# Fitting a minibinder to a greasy surface ringed with charge

This site poses a mixed chemical problem. A long helix exposes hydrophobic side chains among acids and bases, and the strands beside it present aromatic rings next to positive charges. A binder has to cover the nonpolar surface without stranding the polar groups around it.

The target is a peptidoglycan binding-like domain-containing protein from Entotheonella, possibly just one domain of it, and the binder has 65 residues in three helices. All structures and binding effects here come from computation, not measurement.

Target sequence: MSPISKKVFGASLIVAGIAGFSGCASKDADILSLERQLAAKQARIEELETLKADMQRVIDLKNADLERQRKGVMQAGHRRGMGYAAECYVRVLSPPTSKTDTKNITWHPVLCHTQTTPEIVRQIQRALKQARYYHAAVDGIYGPQTRRAVKSYQRAKGLAVGGLTFETLKSLGLKSHDQQVVAGTQ

Starting binder: STDEELEALDEDLNQMPLTVDDIRPGIAYIEKLLSGELDADDPINRMIVDYLRSPVRFLLRRLGR

Predicted complex (target, then binder):
């Protein structure tokens, strides 16, 4: 109900603004430009603050999950040494499937760097060599030649390209996501 | 040459496995962008922020937020 006198007030300001041309028009354009810059920077700050808050939430959720696992292990008497694995993921850009698809990012579970033992790499290299994608020594080193062979295999099989995804390990005939493969028990 | 450098960075980021422990240094990085110590409008920093947004959203869903 407050608005009618404010709207009449605003109409008066518009009429006055129209009456004052060159100098006022130039200052109004500069003010509008600065207001757009300010709004853009404010939006950027809000975006970054939201991302930071989300990052903190991820850490808090993981810490709570780890605390539950630690208590569960202690209650069950289960030996945990180096046995529980961090979950790792790789970002994959998928080809657009439609013209409205501006960017399609999917996340695929992979062996963590800490889980990529020379024994597991040798198993991957042997499988890639048998499939004729790897031509160097089976040396257990996840180097450039092994990475290229993995990518070539993934492209040929229509798999997500990049990283040692568990889907790739499964396709190579390795037990991809159970503790035997991830823990390097073979 | 600059386009080649950005493409090489993009490919390197796509090959880096992400874990929750990698998020902690990301908070410090975002704080530097907020304080102005790092230029939030720099194209490299914009690319890095864009790359961080998706995995953070994914991890929130994965962890049952």
């Amino acid at each position: 109900m407050s608005p009618i006198s404010k709207k009449v007030f605003g109409a008066s300001l518009i009429v006055a603004g129209i009456a004052g041309f060159s100098g006022c028009a130039s200052k109004d354009a500069d003010i509008l430009s600065l207001e757009r810059q300010l709004a853009a920077k404010q939006a950027r700050i809000e975006e970054l603050e939201t991302l930071k808050a989300d990052m903190q939430r991820v850490i808090d959720l993981k810490n709570a999950d780890l605390e539950r696992q630690r208590k569960g292990v202690m209650q069950a008497g289960h030996r945990r040494g180096m046995g529980y694995a961090a979950e790792c993921y790789v970002r994959v850009l998928s080809p657009p499937t439609s013209k409205t698809d501006t960017k399609n990012i999917t996340w695929h579970p992979v062996l963590c760097h800490t889980q990529t033992t020379p024994e597991i790499v040798r198993q991957i290299q042997r499988a890639l060599k048998q499939a004729r994608y790897y031509h160097a020594a089976v040396d257990g080193i996840y180097g450039p030649q092994t990475r290229r062979a993995v990518k070539s295999y993934q492209r040929a099989k229509g798999l997500a390209v990049g990283g040692l995804t568990f889907e790739t390990l499964k396709s190579l005939g390795l037990k991809s996501h159970d503790q035997q493969v991830v823990a390097g028990t073979q | 040459s600059t386009d080649e450098e950005l493409e090489a960075l993009d490919e390197d980021l796509n090959q880096m496995p992400l874990t929750v422990d990698d998020i902690r240094p990301g908070i410090a990085y975002i704080e530097k962008l907020l304080s102005g110590e790092l230029d939030a409008d720099d194209p490299i920093n914009r690319m890095i922020v864009d790359y961080l947004r998706s995995p953070v959203r994914f991890l929130l869903r994965r962890l049952g937020r």

Each trial makes substitutions in the best design so far and is compared with it.

## Helix 3 and the target's strands

The binder's loop residue D41 forms a salt bridge with target K41. In helix 3, F58 lies against target Y89 and W107, and L63 against target V58 and L61. What do D41F, F58V and L63I do to predicted affinity?

They lower it, so the starting design stays. F41 exchanges the salt bridge for packing on target A40, K41 and R44, I63 meets target L61 and Y84, and the binder's V58 keeps its aromatic neighbours. The lost charge pair or the smaller side chain at 58 could be responsible.

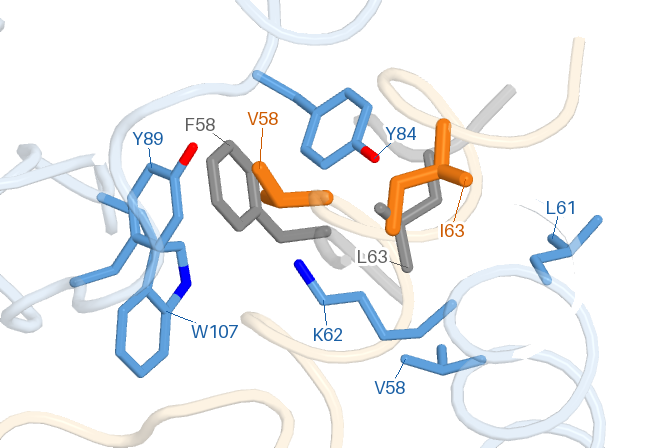
L63I and F58V near target V58, L61, Y89 and W107, with old side chains gray, new ones orange and target residues blue. Here and below, any dashes link polar atoms that lie close in one sampled model; a bond that most other predictions lack is treated as absent in the text.

In helix 3, S54 hydrogen-bonds to target W107, P55 rests on the same residue, and R62 both packs and hydrogen-bonds with target Y89. Following S54D, P55H and R62K, how does the binder compare?

It is predicted to bind better, and all three are carried forward. H55 and K62 keep the old partners, while the binder's D54 packs on W107 and gains a salt bridge to target R91. That charge pair plausibly helps, despite lost hydrogen bonds from binder L18 and T19 to the target's backbone, but no substitution is tested alone.

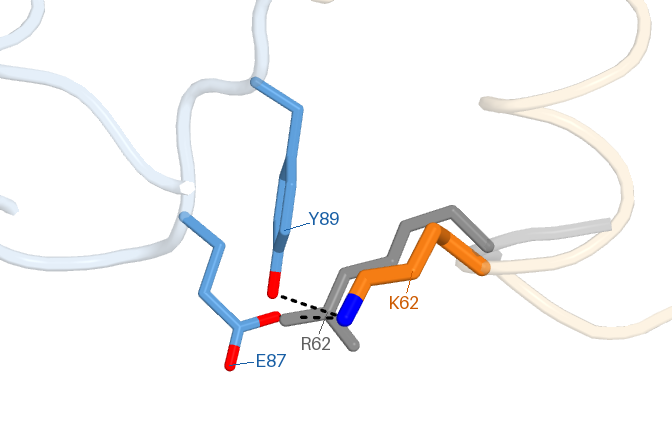
R62K beside target E87 and Y89.

## Helix 2 and the loop leading into it

Along helix 2, V20 contacts target V58 and K62, G26 grazes target M55, and E31 forms a salt bridge with target K52. Could V20I, G26R and E31L cost the binder some grip?

No, the modelled grip stays about the same, and they are not kept. I20 meets target I59 and K62, R26 packs on M55, and L31 lies against K52 without the charge pairing. Added packing may offset the lost bridge.

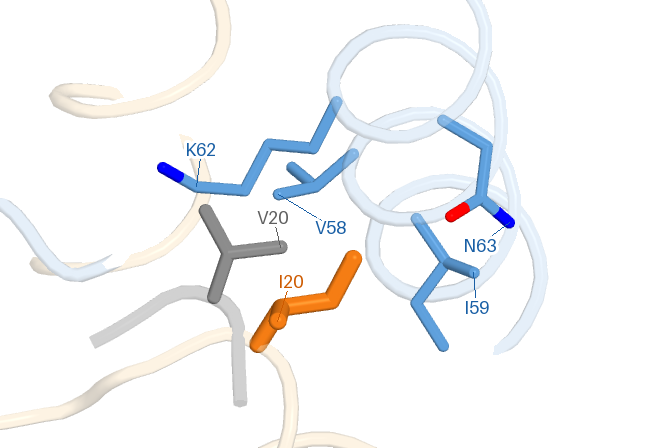
V20I among target V58, I59, K62 and N63.

Q15 in helix 1 touches target G162, and P17 in the next loop touches target V110. I27 in helix 2 covers target K52 and M55, and R53 in helix 3 pairs with target E47. What do Q15V, P17I, I27G and R53A do to affinity?

Nothing meaningful in the prediction, so the best design so far stands. G27 only brushes M55, but V15, I17 and A53 find target V90, C88 and L51 respectively, and binder N14 gains a backbone hydrogen bond with target R91. Gains and losses may cancel.

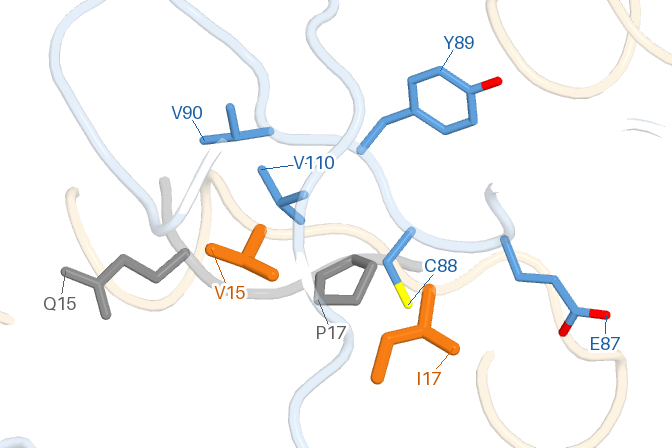
Q15V and P17I near target C88, V90 and V110, with the old binder laid onto the new pose.

The loop's T19 sits on target C88. Early in helix 2, V20 touches target V58 and K62, and R24 touches target I59, while Y51 in helix 3 has no lasting contact. After T19S, V20P, R24P and Y51F, how does binding compare?

The computed binding is better, and all four are kept. S19 touches target E87 and C88, P20 and P24 stay on K62 and I59, and F51 packs on target I4 and R91. Binder L18 regains its backbone hydrogen bond with target Y89. The prolines may stiffen this region and help align the loop with the strand, though the credit belongs to the group.

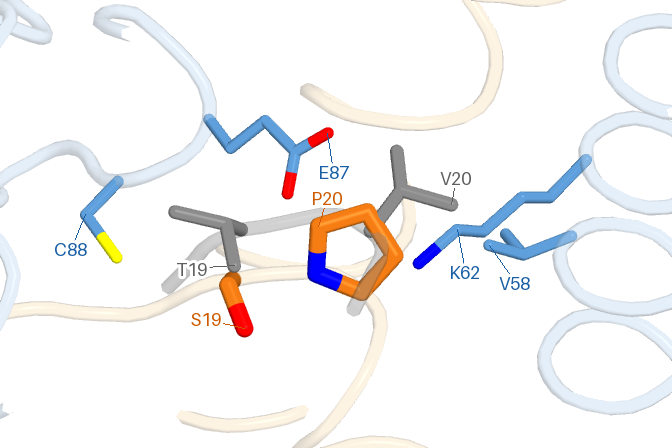
V20P and T19S near target V58, K62, E87 and C88.

## The aromatic rings of helix 3

The binder's F58 rests against target Y89 and W107. Could F58Y, which adds only a hydroxyl, weaken its hold?

Yes, the predicted hold weakens, and F58 stays. Tyrosine touches the same residues, so the contacts do not explain the loss. Perhaps the hydroxyl sheds water without finding a hydrogen-bond partner.

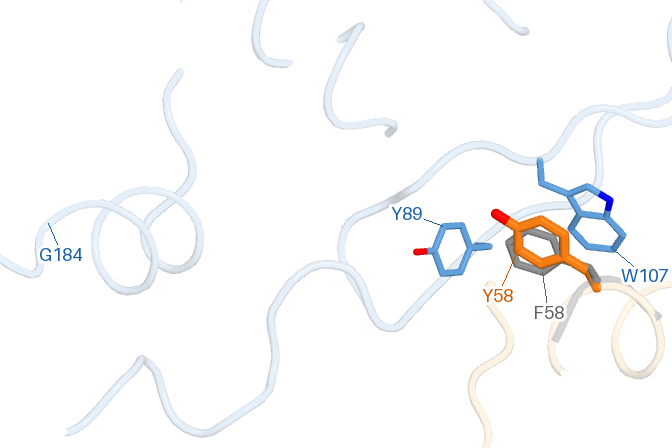
F58Y with target Y89, W107 and G184.

The binder's F51 packs on target I4 and R91. What does F51Y, a return to the starting residue, do to affinity?

Computed affinity holds steady, and F51 is retained. Y51 keeps R91 and loses I4. This suggests that Y51F alone does not account for the earlier gain.

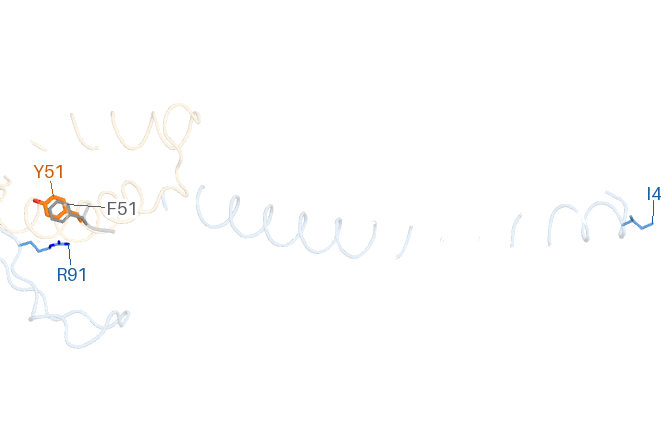
F51Y beside target I4 and R91.

## The rim and the hydrophobic core

In helix 2, P24 touches target I59, P25 touches target F9, and S35 has no regular partner. Near the binder's end, G64 skims target L61. Following P24R, P25K, S35R and G64S, how does the binder fare?

It is expected to bind worse, and the set is dropped. R24 still reaches I59, K25 and R35 make no lasting contacts, and S64 grazes target R57 and L61. The pose shifts: helix 1 gains salt bridges to target R147, R148 and K151, but binder N14 loses target R91 and L93. Removing the prolines may unsettle the fit.

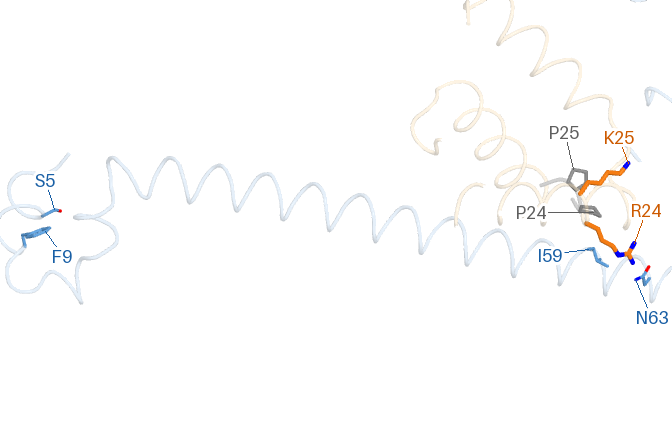
P24R and P25K near target S5, F9, I59 and N63.

Binder N14 hydrogen-bonds to target R91 and packs on L93, and G26 brushes target F9 and M55. The binder's D54 bridges target R91 and K103 and touches I105, while F58 lies on target Y89 and W107. Could N14I, G26Q, D54E and F58L loosen the grip?

Yes, the predicted grip loosens greatly, and none is kept. I14 retains only L93, and E54 moves onto W107 without its salt bridges. Q26 packs on M55, and L58 keeps the old neighbours. Stripping polar partners from R91 and removing a ring are both plausible costs.

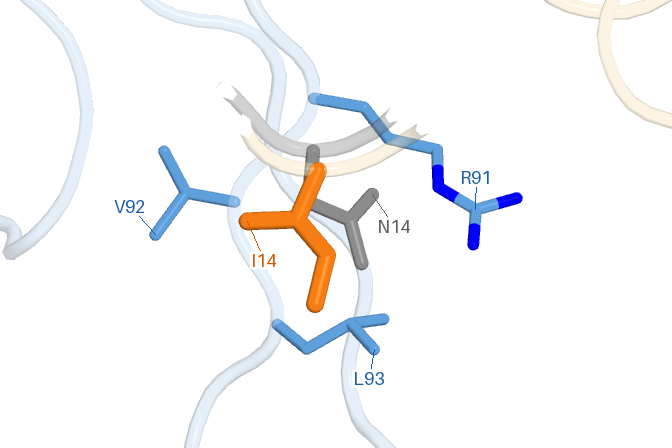
N14I beside target R91, V92 and L93.

In the binder's loops, P17 touches target V110 and H113, A40 touches target R44, and R65 lies close to the like-charged target R68. V56 in helix 3 nestles against target L51, D54 and M55. What do P17R, A40E, V56L and R65E do to affinity?

They lower predicted affinity sharply and are discarded. E40 gains salt bridges to target K41 and R44, and E65 has no stable partner. The pose shifts, with R17 on target A86, C88 and C112, and L56 off target D54. Bulkier residues at 17 or 56 may displace the binder, outweighing the new charge pairs.

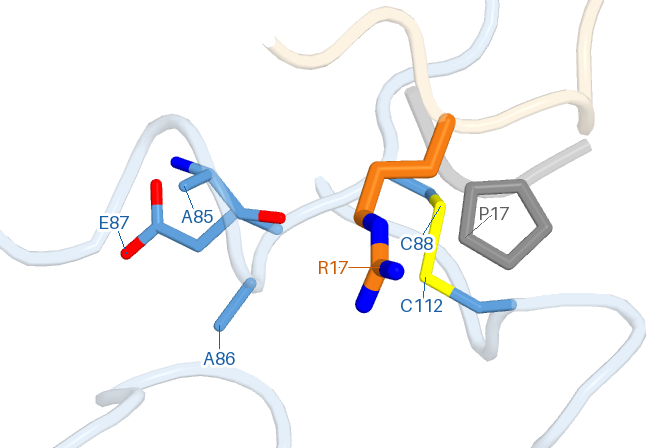
P17R near target A86, C88 and C112, with the old binder laid onto the new pose.

L13 in helix 1 lightly touches target I4 and R91. With L13Y, how does the binder compare with the best design so far?

Its modelled binding is worse, so L13 remains. Y13 makes no lasting target contact, while binder F51 loses target R91 and binder D54 loses target I105. The larger ring may disturb its neighbours.

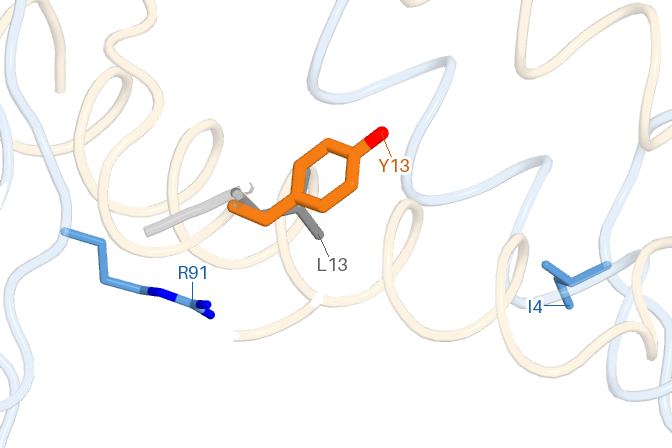
L13Y near target I4 and R91.

In helix 2, I23 packs on target M55 and I59, and P24 on I59. In helix 3, F58 contacts target Y89 and W107, and R61 grazes W107. Could I23Y, P24T, F58S and R61Q cost some grip?

Yes, a great deal in the prediction, and they are set aside. Y23 adds target V58, but T24 and Q61 lack steady partners, S58 loses Y89, and the pose shifts. Serine probably leaves a gap where the ring sat, although the others may contribute.

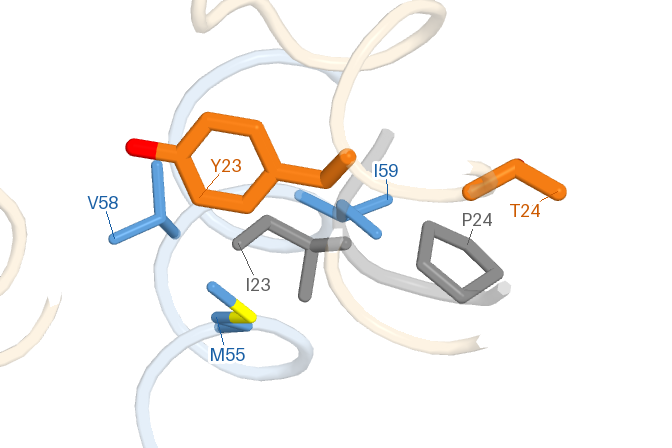
I23Y and P24T against target M55, V58 and I59.

R46 in helix 3 sits near target R44, one positive charge beside another. What does R46E do to affinity?

Nothing meaningful is predicted, and R46 stays. E46 only skims R44 and forms no salt bridge. These charges are probably too exposed to water for the reversal to matter.

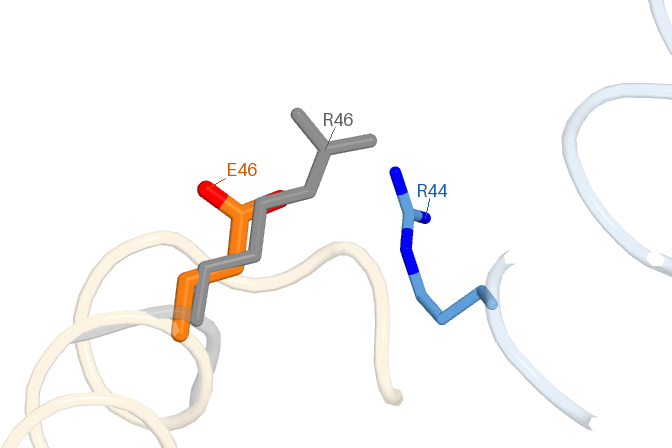
R46E beside target R44.

The loop's M16 touches target I4, L34 in helix 2 covers target I45, L48 and E49, and V56 contacts target L51, D54 and M55. Following M16H, L34Q and V56E, how does binding compare?

It is comparable in the model, and the trio is not adopted. H16 brushes target Y89 and V90, and Q34 keeps L48 while hydrogen-bonding to target E49 and K52. E56 retains valine's contacts but brings its charge near target D54. The new hydrogen bonds may balance that repulsion.

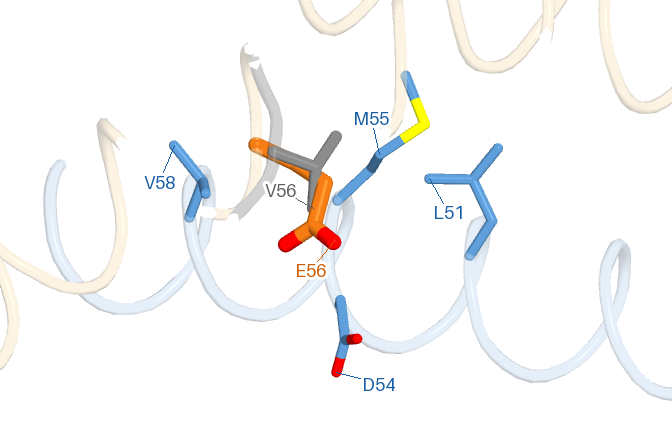
V56E among target L51, D54, M55 and V58.

## Around the target's Y89, R91 and W107

The loop's L18 makes a backbone hydrogen bond with target Y89 and packs on target W107. Could L18M weaken the grip?

No, the predicted grip tightens, and M18 is carried forward. It keeps both contacts, while binder R46 and R53 gain packing on target R44 and L51 respectively. Flexible, unbranched methionine may fit the tryptophan more closely, though the contacts alone do not show why it helps.

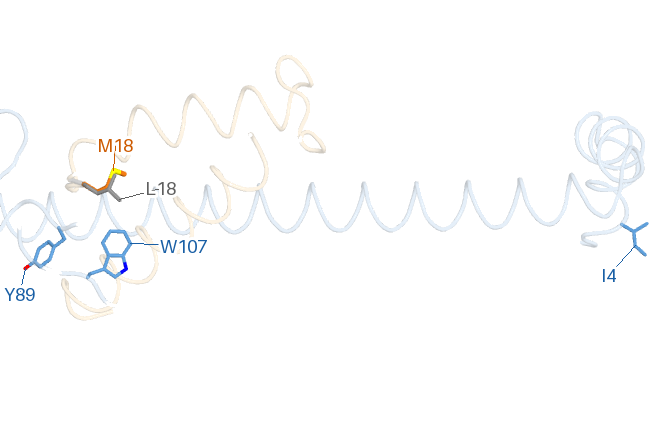
L18M with target I4, Y89 and W107.

Like M18, the binder's F58 touches target Y89 and W107. What does F58L do to affinity on its own?

It lowers computed affinity greatly, so F58 is kept. Leucine reaches both rings, yet binder M18 loses W107, N14 loses target L93, and D10 loses its salt bridge to target R91. Since tyrosine also falls short, the position seems to need both the shape and the nonpolar edge of phenylalanine.

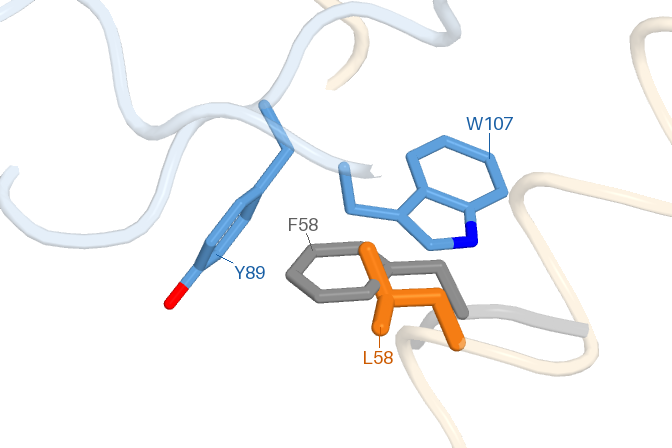
F58L against target Y89 and W107.

In helix 3, D54 bridges target R91 and K103, V56 packs on target L51, D54 and M55, and R61 grazes target W107. After D54Y, V56Q and R61K, how does the binder compare?

It is predicted to bind far worse, and none is kept. The model cannot place it reliably, so its new contacts are unknown. Replacing a small acid with a bulky neutral ring between positive charges is a likely, but unisolated, cause.

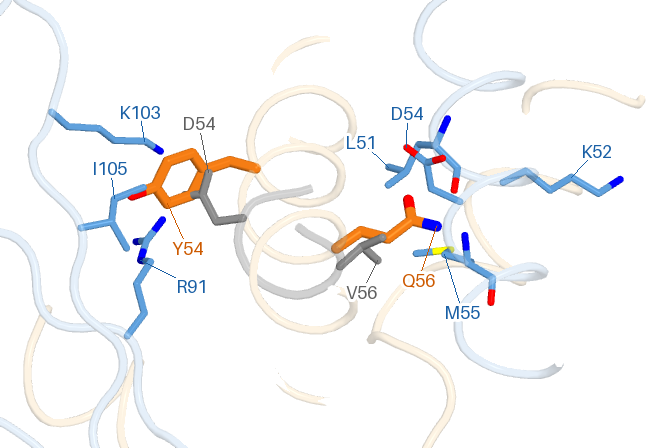
D54Y and V56Q near target L51, M55, R91 and K103, with the variant laid onto the earlier design's pose.

With M18 present, the binder's F51 packs on target R91 and W107. Could F51Y cost some grip in this setting?

Yes, the modelled grip loosens, and F51 stays. Y51 keeps only R91, and M18 also loses W107. The same substitution is neutral with L18, so the hydroxyl may matter only once positions 18 and 51 both pack on the tryptophan.

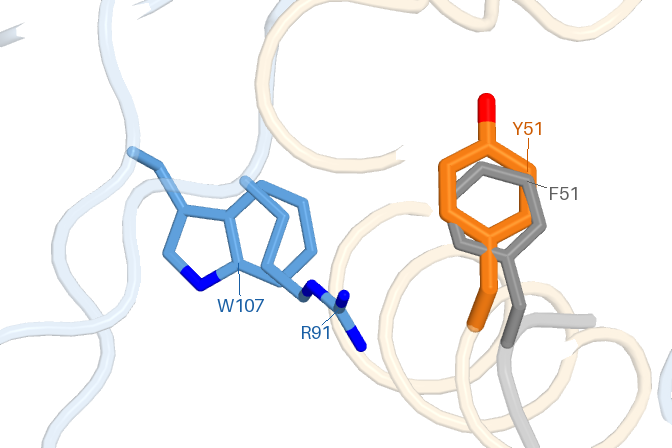
F51Y beside target R91 and W107.

## What this target wants from a binder

The best design overall carries L18M, T19S, V20P, R24P, Y51F, S54D, P55H and R62K. It is predicted to bind far better than the start, with a confidently modelled interface.

Final binder: STDEELEALDEDLNQMPMSPDDIPPGIAYIEKLLSGELDADDPINRMIVDFLRDHVRFLLRKLGR

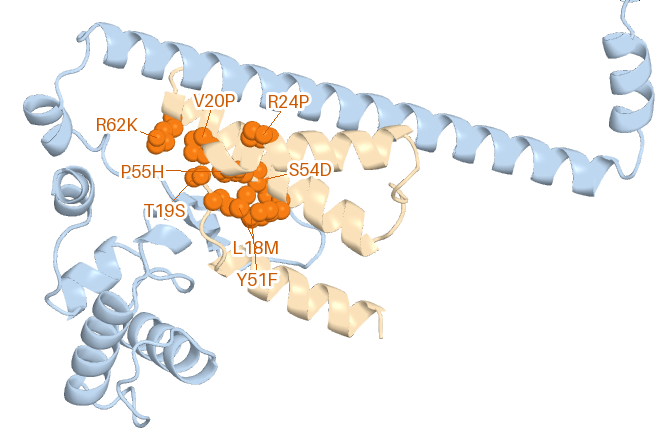
The whole final complex, with the target pale blue, the binder pale orange and side chains that differ from the start as orange spheres.

The predictions favor a close nonpolar fit around target Y89 and W107: phenylalanine at binder position 58, methionine at 18 and, alongside that methionine, phenylalanine at 51. They also appear to favor polar partners for target R91, supplied by binder D10, N14 and D54, the last also pairing with target K103. The evidence for aspartate at 54, and for prolines at 20 and 24, comes only from grouped substitutions.

Binder I23, I27, I30, L34, V56 and L60 cover the target's helix from I45 to I59 with hydrophobic side chains, though 27, 34 and 56 tolerate change in some combinations.

The predictions argue against shrinking F58, adding a hydroxyl to it, or placing tyrosine at 13. They also give little reason to chase charge pairs at the rim: reversing the charge at 46 makes no real difference, and variants that gain outlying salt bridges while shifting the pose are predicted to bind worse.